Reshaping a minibinder for a tRNA methyltransferase

The starting design is a 67-residue minibinder with three helices and a long acidic loop, modelled against tRNA/tmRNA (uracil-C(5))-methyltransferase. All structures and binding effects here are computed, and however plausible, none has been measured.

Target: MAVPVVDPSRYDDQLEAKHARLSAQFARFDPPSLEVYSSPASHYRQRCEFRVWHEGDDLFYAMFEVDSDDPKKKRVVRVDDYPVASRCINELMPRLLDAVRDNPTLRRKLFQVEFLTTLSGEALITLVYHRPLDEPWEVEAHRLQHELGASIIGRSRKQRRVLERDHVWERLAVEGREFIYQQVENSFTQPNAEICKAMLTWARDVTRDSQDRDLVELYCGNGNFTIALAENFRSVLATEISRTSVASAKTNLAANHIDNATVARMSAEEFAAALKGEKGGRRVAEMGLEDYDFSTVLVDPPRAGLDARSCEQLSGYRRIVYISCNPDTLEDNLERLERTHVMTRFALFDQFPWTHHCECGVLLERRA

Starting binder: MFFYFRNPYDFKEAFRDYLDENYDYDDDDDDDGDEDYEQWLSYLFEFYKKYGLTSEEYLDYYQFYFF

Predicted structure:
């Protein structure tokens, strides 16, 4: 439970350890050869947040660790730079503190700084305070925004002050295409943009010959996979429950000129009920579910994975594209899904070098 | 455990709402980092206990999503 230690000379060693662990863990499913997608060894995270520590006149970024021998013991770790974070974040970190340190209005009760950057060079900084924000703060924050060349948001108890914008635009080059994504402050995005490109490339490859039927995507977020996969399918129906994410996904569809995808604000459970005819009404009728012929379902579930009912619902699809941030829950779900499906593609995406976390992709195809 | 949230930002927003209702920030001019941090941590640990998480599990998740 420590701050990651980056040692680029050992990148291949840590990746090989993940490869060996996943190969052993999933051996019982008779998987195909594991496809491995490496990351930059450093500067790979496009978003980070740090506690701001006030110690007398000193002001610095901090993270915290839990003592493995005493979980009640927490310690603050000074972080002057963070090799995991993007170069843009590391360039902004000292400039922000230098601008804040001698400005009492910007410094007083500053608790946390949240960075969001893109490969395209955009940056958004959220400053979290344990005090009310007022007009004097906004004056100084606007000057800070100009000085840093980054958009500023201020947050405090029940306050959110957006000075310029609440989002950045990411541009991902995938297979000779450029996909553009609005990434909204405080909404999920893949933190490793290079691995995001690898995951999109893999997902496009495993679905390449799918144009005669439709895709359903559950938990679509801001449309990350939706947009990249749309050209492989006749049409795409993407579901998401978050109002902010649905709005962002629709914005992103328009920005990429995708005209064969529809985003519906609906839970996976509501969708399953609607598809079986157990949920009706005007909204469901307007979806035109009878006009879809879904050959493929894509899921990118949270770390909990899928429950048994969700696995049964997925088993009705000819193909399942399963993106997982947790190999253990993926393994649990595969124990159920292997009854009806066989794993035909298996991938490791090293989204978080220097951590034990593994991102996986699995293509499951129904047995004949 | 942490599995009540489908999206790590749903957890973050829920915690922010929890703080807004339960933690009245000290807004005097004293920037005592240790004391403010310890109070924030106590609210964080009370919050994640509602979901059956240990402090180690939560910190691992937090670093996964946000650091």
């Amino acid at each position: 439970m420590a701050v990651p230690v980056v040692d680029p000379s050992r990148y291949d060693d840590q990746l090989e350890a993940k490869h060996a662990r996943l190969s052993a863990q999933f051996a019982r499913f008779d998987p195909p050869s594991l496809e491995v997608y490496s990351s930059p060894a450093s500067h790979y995270r496009q978003r980070c947040e740090f506690r701001v520590w006030h110690e007398g006149d000193d002001l610095f970024y901090a993270m915290f660790e839990v003592d493995s021998d005493d979980p009640k013991k927490k310690r603050v770790v000074r972080v002057d730079d963070y090799p995991v974070a993007s170069r843009c974040i590391n360039e902004l970190m000292p400039r922000l503190l230098d601008a804040v340190r001698d400005n009492p209005t910007l410094r007083r009760k500053l608790f946390q700084v949240e960075f969001l950057t893109t490969l395209s060079g955009e940056a958004l900084i959220t400053l979290v305070y344990h005090r009310p924000l007022d007009e004097p703060w906004e004056v100084e924050a606007h000057r800070l925004q100009h000085e840093l060349g980054a958009s500023i948001i201020g947050r405090s108890r029940k306050q959110r002050r957006v000075l310029e914008r609440d989002h950045v635009w990411e541009r991902l080059a995938v297979e000779g295409r450029e996909f553009i994504y609005q990434q909204v402050e405080n909404s999920f995005t893949q933190p490793n943009a290079e691995i995001c490109k690898a995951m999109l490339t893999w997902a496009r490859d495993v679905t390449r010959d799918s144009q005669d039927r439709d895709l359903v995507e559950l938990y679509c977020g801001n449309g990350n996979f939706t947009i990249a996969l749309a050209e492989n399918f006749r049409s795409v129906l993407a579901t998401e429950i978050s109002r902010t994410s649905v709005a962002s996904a629709k914005t992103n569809l328009a920005a990429n000129h995708i005209d064969n995808a529809t985003v519906a604000r609906m839970s996976a459970e509501e969708f399953a009920a609607a598809l079986k005819g157990e949920k009706g009404g005007r909204r469901v009728a307007e979806m035109g579910l009878e006009d879809y012929d879904f050959s493929t379902v894509l899921v990118d579930p949270p770390r909990a994975g899928l429950d048994a009912r969700s696995c049964e619902q997925l088993s009705g699809y000819r193909r399942i594209v399963y993106i997982s941030c947790n190999p253990d829950t993926l393994e649990d779900n595969l124990e159920r899904l292997e009854r009806t499906h066989v794993m035909t593609r298996f991938a490791l995406f090293d989204q978080f070098p220097w951590t034990h976390h593994c991102e996986c992709g699995v293509l499951l195809e129904r047995r004949a | 455990m942490f599995f009540y949230f489908r999206n790590p930002y749903d957890f973050k927003e829920a915690f922010r709402d929890y703080l807004d209702e339960n933690y009245d920030y000290d807004d005097d001019d004293d920037d005592d980092g240790d004391e403010d941090y310890e109070q924030w941590l106590s609210y964080l640990f009370e919050f994640y206990k509602k979901y059956g998480l240990t402090s180690e599990e939560y910190l691992d998740y937090y670093q996964f999503y946000f650091f």

The binder's first helix lies along target F188, R47, R155 and K158. The loop passes target R157, R108 and K109, the second helix meets target W53 and H130, and the aromatic tail reaches target R45 and E49. Every replacement is in the binder, and each mutant is compared with its parent, the best design so far.

Is K12S+F45E expected to keep, gain or lose binding? K12 forms salt bridges with target E49 and E114, while F45 has no lasting partner. It is likely to keep it. S12 gives up those bridges and E45 pairs with target K74, so loss and gain may cancel.

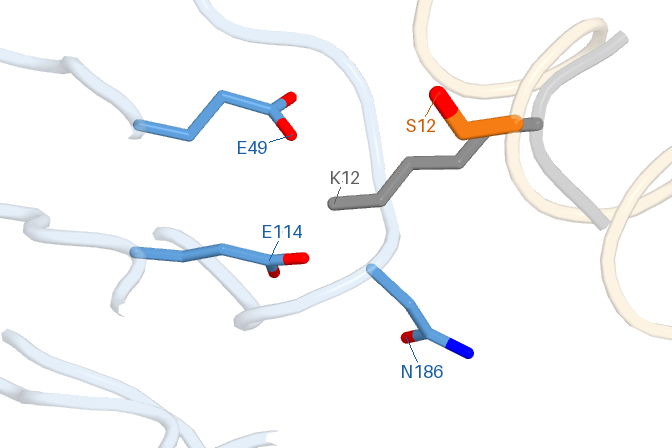
K12S near target E49, E114 and N186, with the old side chain gray, the new one orange and target residues blue. Each close-up shows one of several predicted models, with close polar atoms joined by dashes; the text counts only contacts that most of the models share.

Would Y25D make a stronger or weaker candidate? Loop residue Y25 rests against target H130 and R157. Neither, as the prediction is about equal. D25 retains only the R157 contact, suggesting that the ring is dispensable.

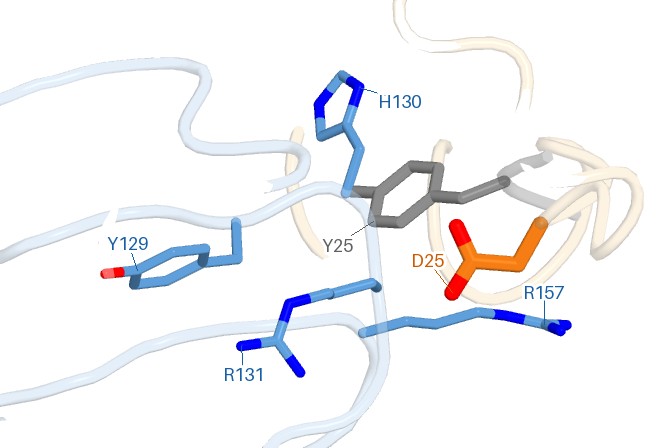
Y25D with target Y129, H130, R131 and R157.

Should D34E leave binding intact or change it? D34, in the second helix, lies against target W53. It should leave it intact. E34 finds no regular partner, but binder D32 gains a bridge to target K109, which may compensate.

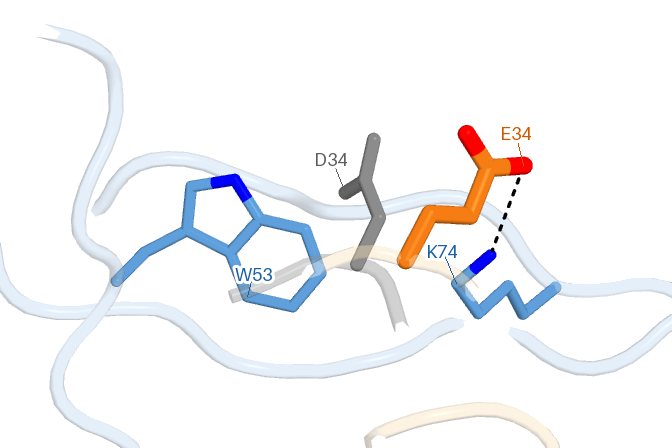
D34E with target W53 and K74.

With R6F+W40F, is binding tightened or loosened? R6 touches target Y219 and pairs with E269, and W40 sits against target F111 and H130. Loosened, by the prediction. The mutant has no reliable placement, so its contacts cannot be read and neither replacement can be singled out.

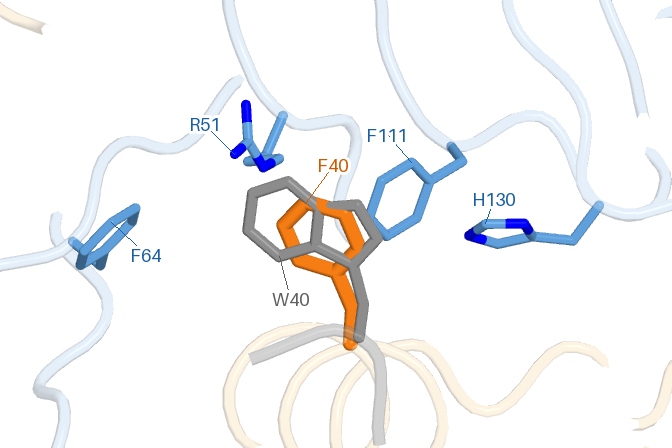
W40F with target R51, F64, F111 and H130.

What's the likely effect of D28L? D28, in the acidic loop, only grazes target R108 and K109. A large predicted gain, and this mutant becomes the parent. L28 hydrogen-bonds through its backbone to target K109, while binder E13 gains a bridge to target R155. Since the new bond does not use the leucine side chain, removing a charge from a crowded run of aspartates may be what helps the loop settle.

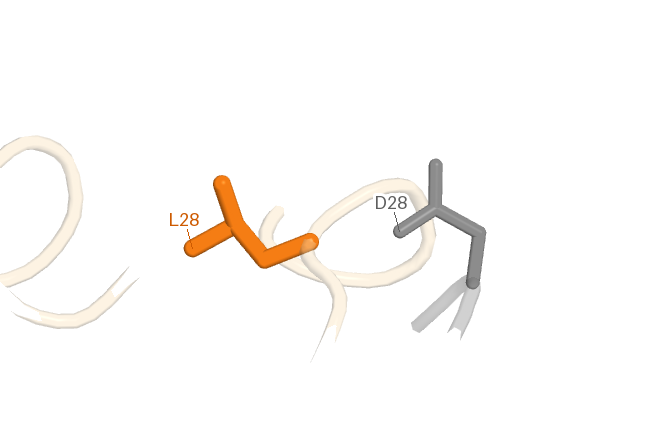
D28L, with the old binder laid onto the new pose and no target residue close enough to draw.

Is N7F+F66E expected to keep, gain or lose binding? N7 brushes target F188, while F66 lies against target E49 and bonds to it backbone to backbone. Probably keep it, though the pose shifts. F7 meets target P302, E66 makes a backbone bond to target R47, and binder Y9 loses its own bond to R47. This looks like an even trade.

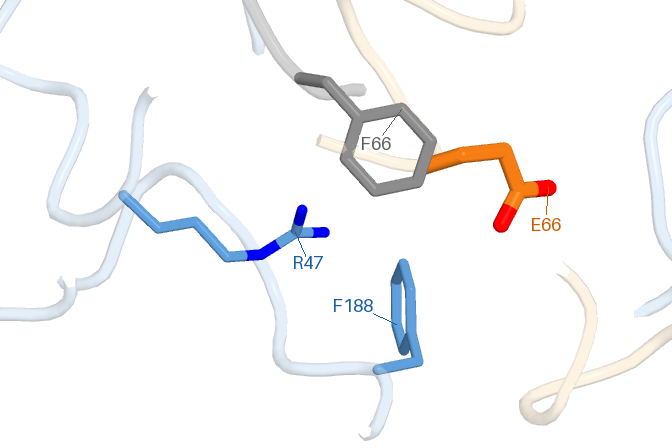
F66E with target R47 and F188, the old binder laid onto the new pose.

Would E56K be stronger or weaker? E56, in the third helix, has faint contact with target S68. It is predicted to be equivalent. K56 rests against S68 without forming a salt bridge, so charge seems unimportant here.

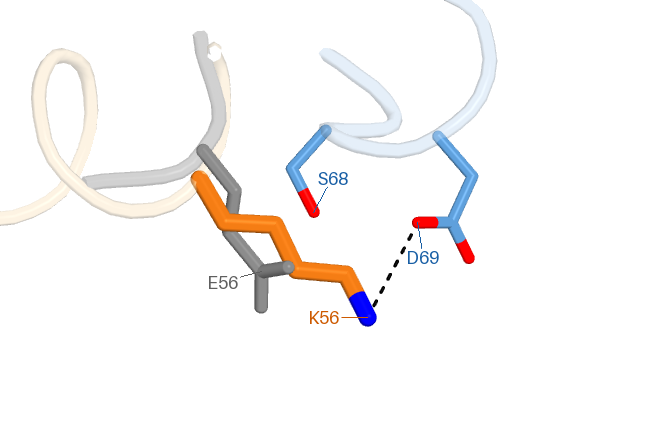
E56K with target S68 and D69.

Should D34E+Q63H preserve binding or change it? In this parent, D34 touches target W53 and pairs with K74, and Q63 touches target M1. It should preserve it. Both new residues keep those partners, which probably explains the tie.

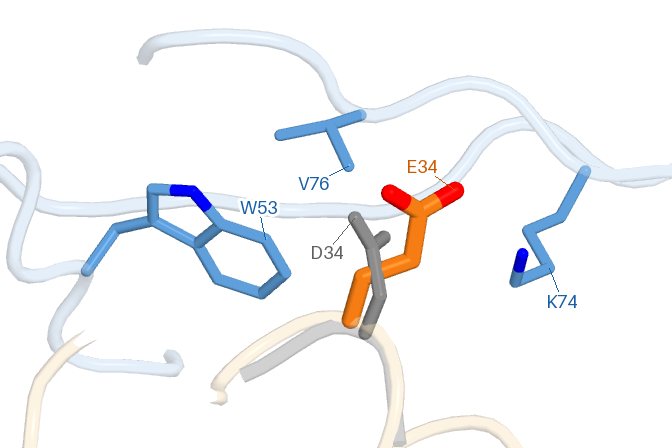
D34E with target W53, K74 and V76.

Does D24E+D36E tighten or loosen binding? D24 skims target R157, while D36 bridges to target R51 and hydrogen-bonds to H130. It loosens it, in the model. E24 now leans on R157 and E36 keeps the same partners, so the contacts do not explain the loss.

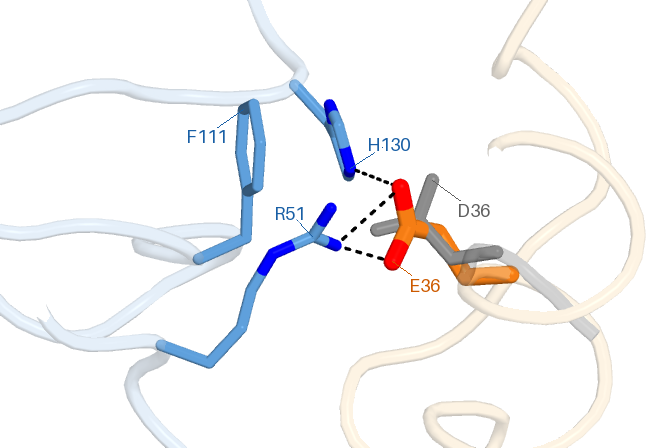
D36E with target R51, F111 and H130.

What is F3Y+D30P likely to do? F3 has no consistent contact in this parent, while D30 touches target H54 and hydrogen-bonds to the backbone of target K109. A large loss is predicted. Y3 just reaches target A304 and D307, and P30 lies against target K109, F111 and H130. Proline cannot make the aspartate's bond and restricts the loop, a plausible cause, although Y3 may contribute.

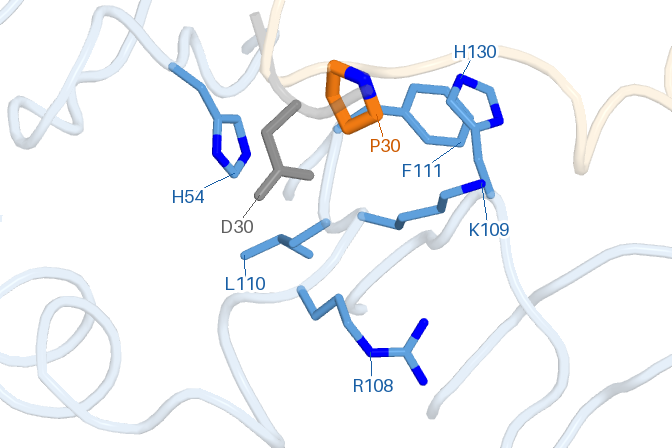
D30P with target H54, R108, K109, F111 and H130.

Is E13Y expected to keep, gain or lose binding? E13, in the first helix, pairs with target R155 and hydrogen-bonds to N186. Likely to keep it. Y13 stays against N186 and bonds to the backbone of target E185, perhaps making up for the lost bridge.

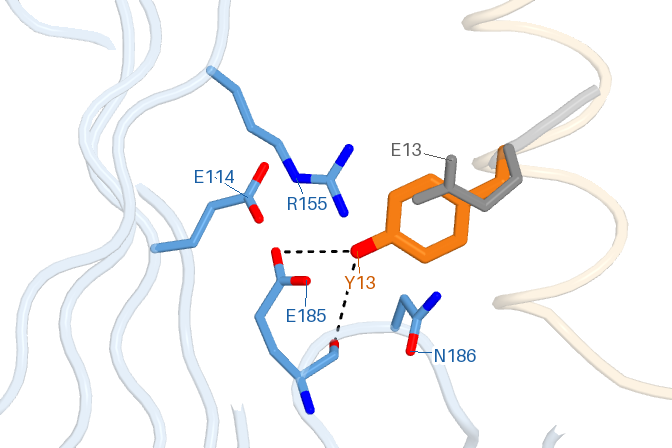
E13Y with target E114, R155, E185 and N186.

Would D20Y+D31H be a stronger or weaker candidate? D20 nestles against target R157 and K158, bonding to the K158 backbone, and D31 grazes target H54, E55 and G56. Much weaker, according to the prediction. Y20 bonds to the R157 backbone instead, H31 has no stable partner, and binder Y9, E13 and R16 lose contacts. A bulky ring replacing an acid beside basic residues may unseat the first helix, but the replacements are not separated.

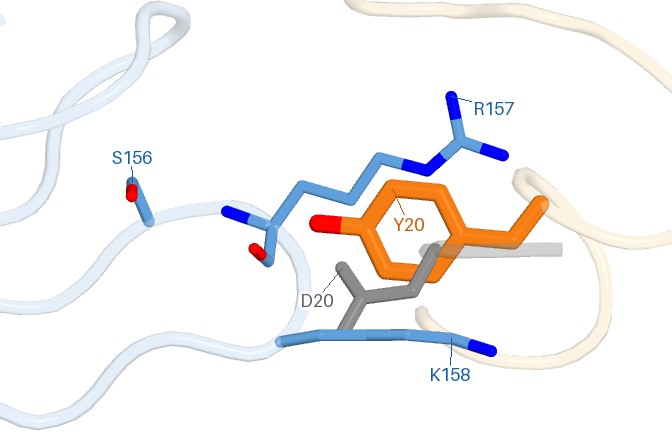
D20Y with target S156, R157 and K158.

Should D24E alone leave binding intact or change it? D24 is only marginally in touch with target R157. It should leave it intact, and E24 is just as marginal. The earlier loss with D24E+D36E therefore points to D36E or to the combination.

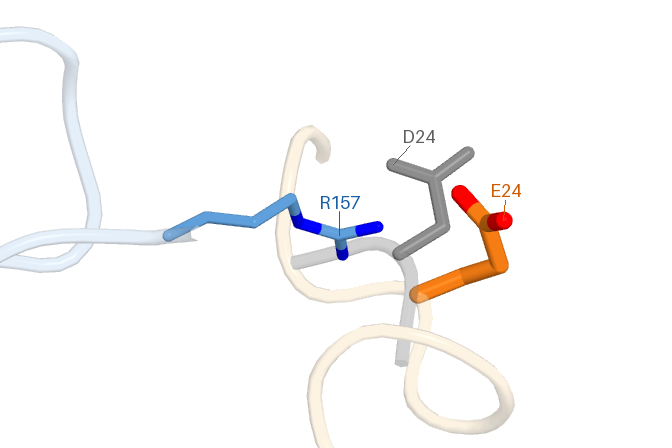
D24E with target R157.

With D31N+S55Y, is binding tightened or loosened? D31 skims target H54, E55 and G56, and S55, in the third helix, skims target P71. Tightened, the model suggests, and this becomes the parent. N31 hydrogen-bonds to the backbone of target G56, and Y55 covers target V66 and P71. A neutral amide may suit the neighbourhood of acidic E55, and a ring can bury more nonpolar surface than serine. Either could supply the gain.

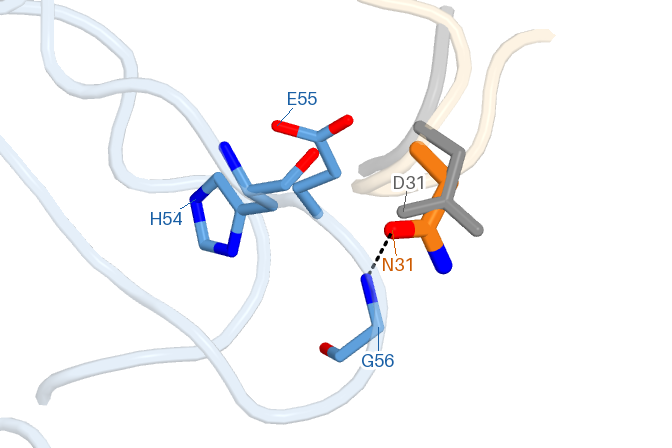
D31N with target H54, E55 and G56.

What's the likely effect of W40Y+F66I? W40 now only brushes target R51, while F66 has its contact and backbone bond with target E49. Likely a gain in binding, so both are carried forward. Y40 remains peripheral, and I66 stays against E49 while its backbone bonds to target R45. Binder Y37, E38 and L41 gain contacts with target R51, K72 and V66, respectively. The smaller side chains may allow closer seating, though neither is tested alone.

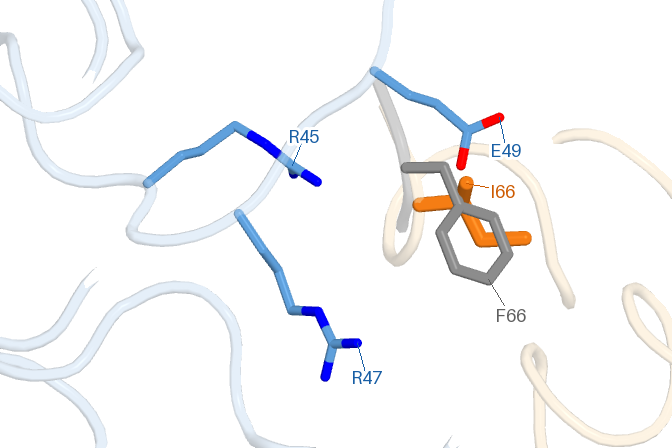
F66I with target R45, R47 and E49.

Is Y37E expected to keep, gain or lose binding? Y37, in the second helix, lies among target R51, W53, F64 and K74. Likely to keep it. E37 retains those neighbours and bridges to R51, but binder D36 loses its bridge to that arginine, suggesting an exchange with no net benefit.

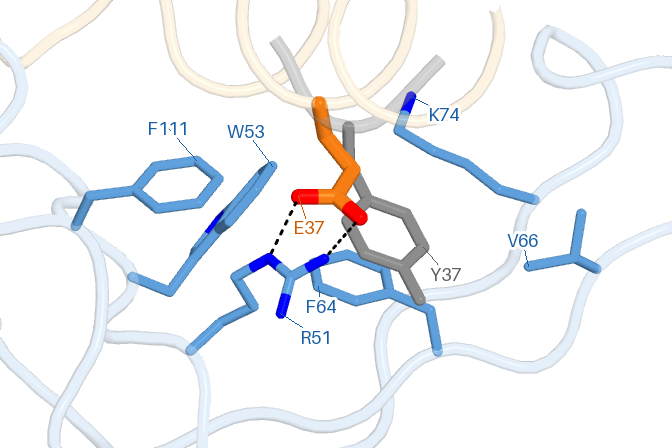
Y37E with target R51, W53, F64, V66, K74 and F111.

The best design carries D28L+D31N+S55Y+W40Y+F66I. It is predicted to bind far better than the start, with a confidently modelled interface.

Final binder: MFFYFRNPYDFKEAFRDYLDENYDYDDLDDNDGDEDYEQYLSYLFEFYKKYGLTYEEYLDYYQFYIF

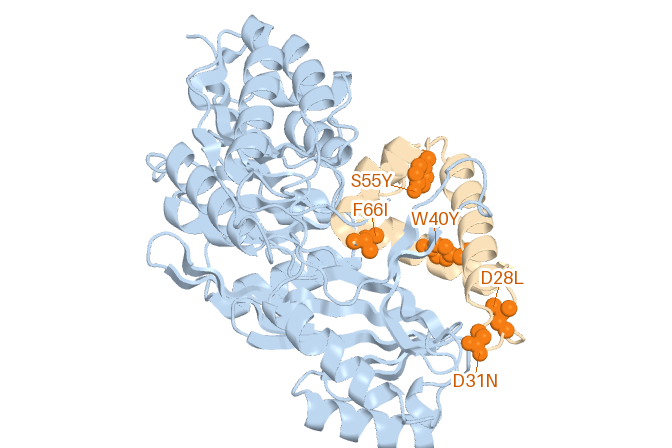
The final complex, with the target pale blue, the binder pale orange and side chains that differ from the start as orange spheres.

What does this target want? The predictions favor aromatic binder residues on both ends: Y9 against target R47 and F188, F64 and Y65 against target F352, and F67 against target M63, with the tail's backbone bonding to target R45. These are never replaced, so their importance is inferred from contacts. In between, the models favor short acids, with D20 beside target R157 and K158, D30 at the target K109 backbone and D36 between target R51 and H130.

More acid is not always favored, since leucine at binder position 28 gives the clearest predicted gain. N31 with Y55, and Y40 with I66, help as pairs, while positions 13, 24, 25, 34, 37 and 56 tolerate the changes tried. The predictions argue against a ring at 20, proline at 30, a longer acid at 36 and R6F+W40F, with the caution that each of these losses comes from a double replacement.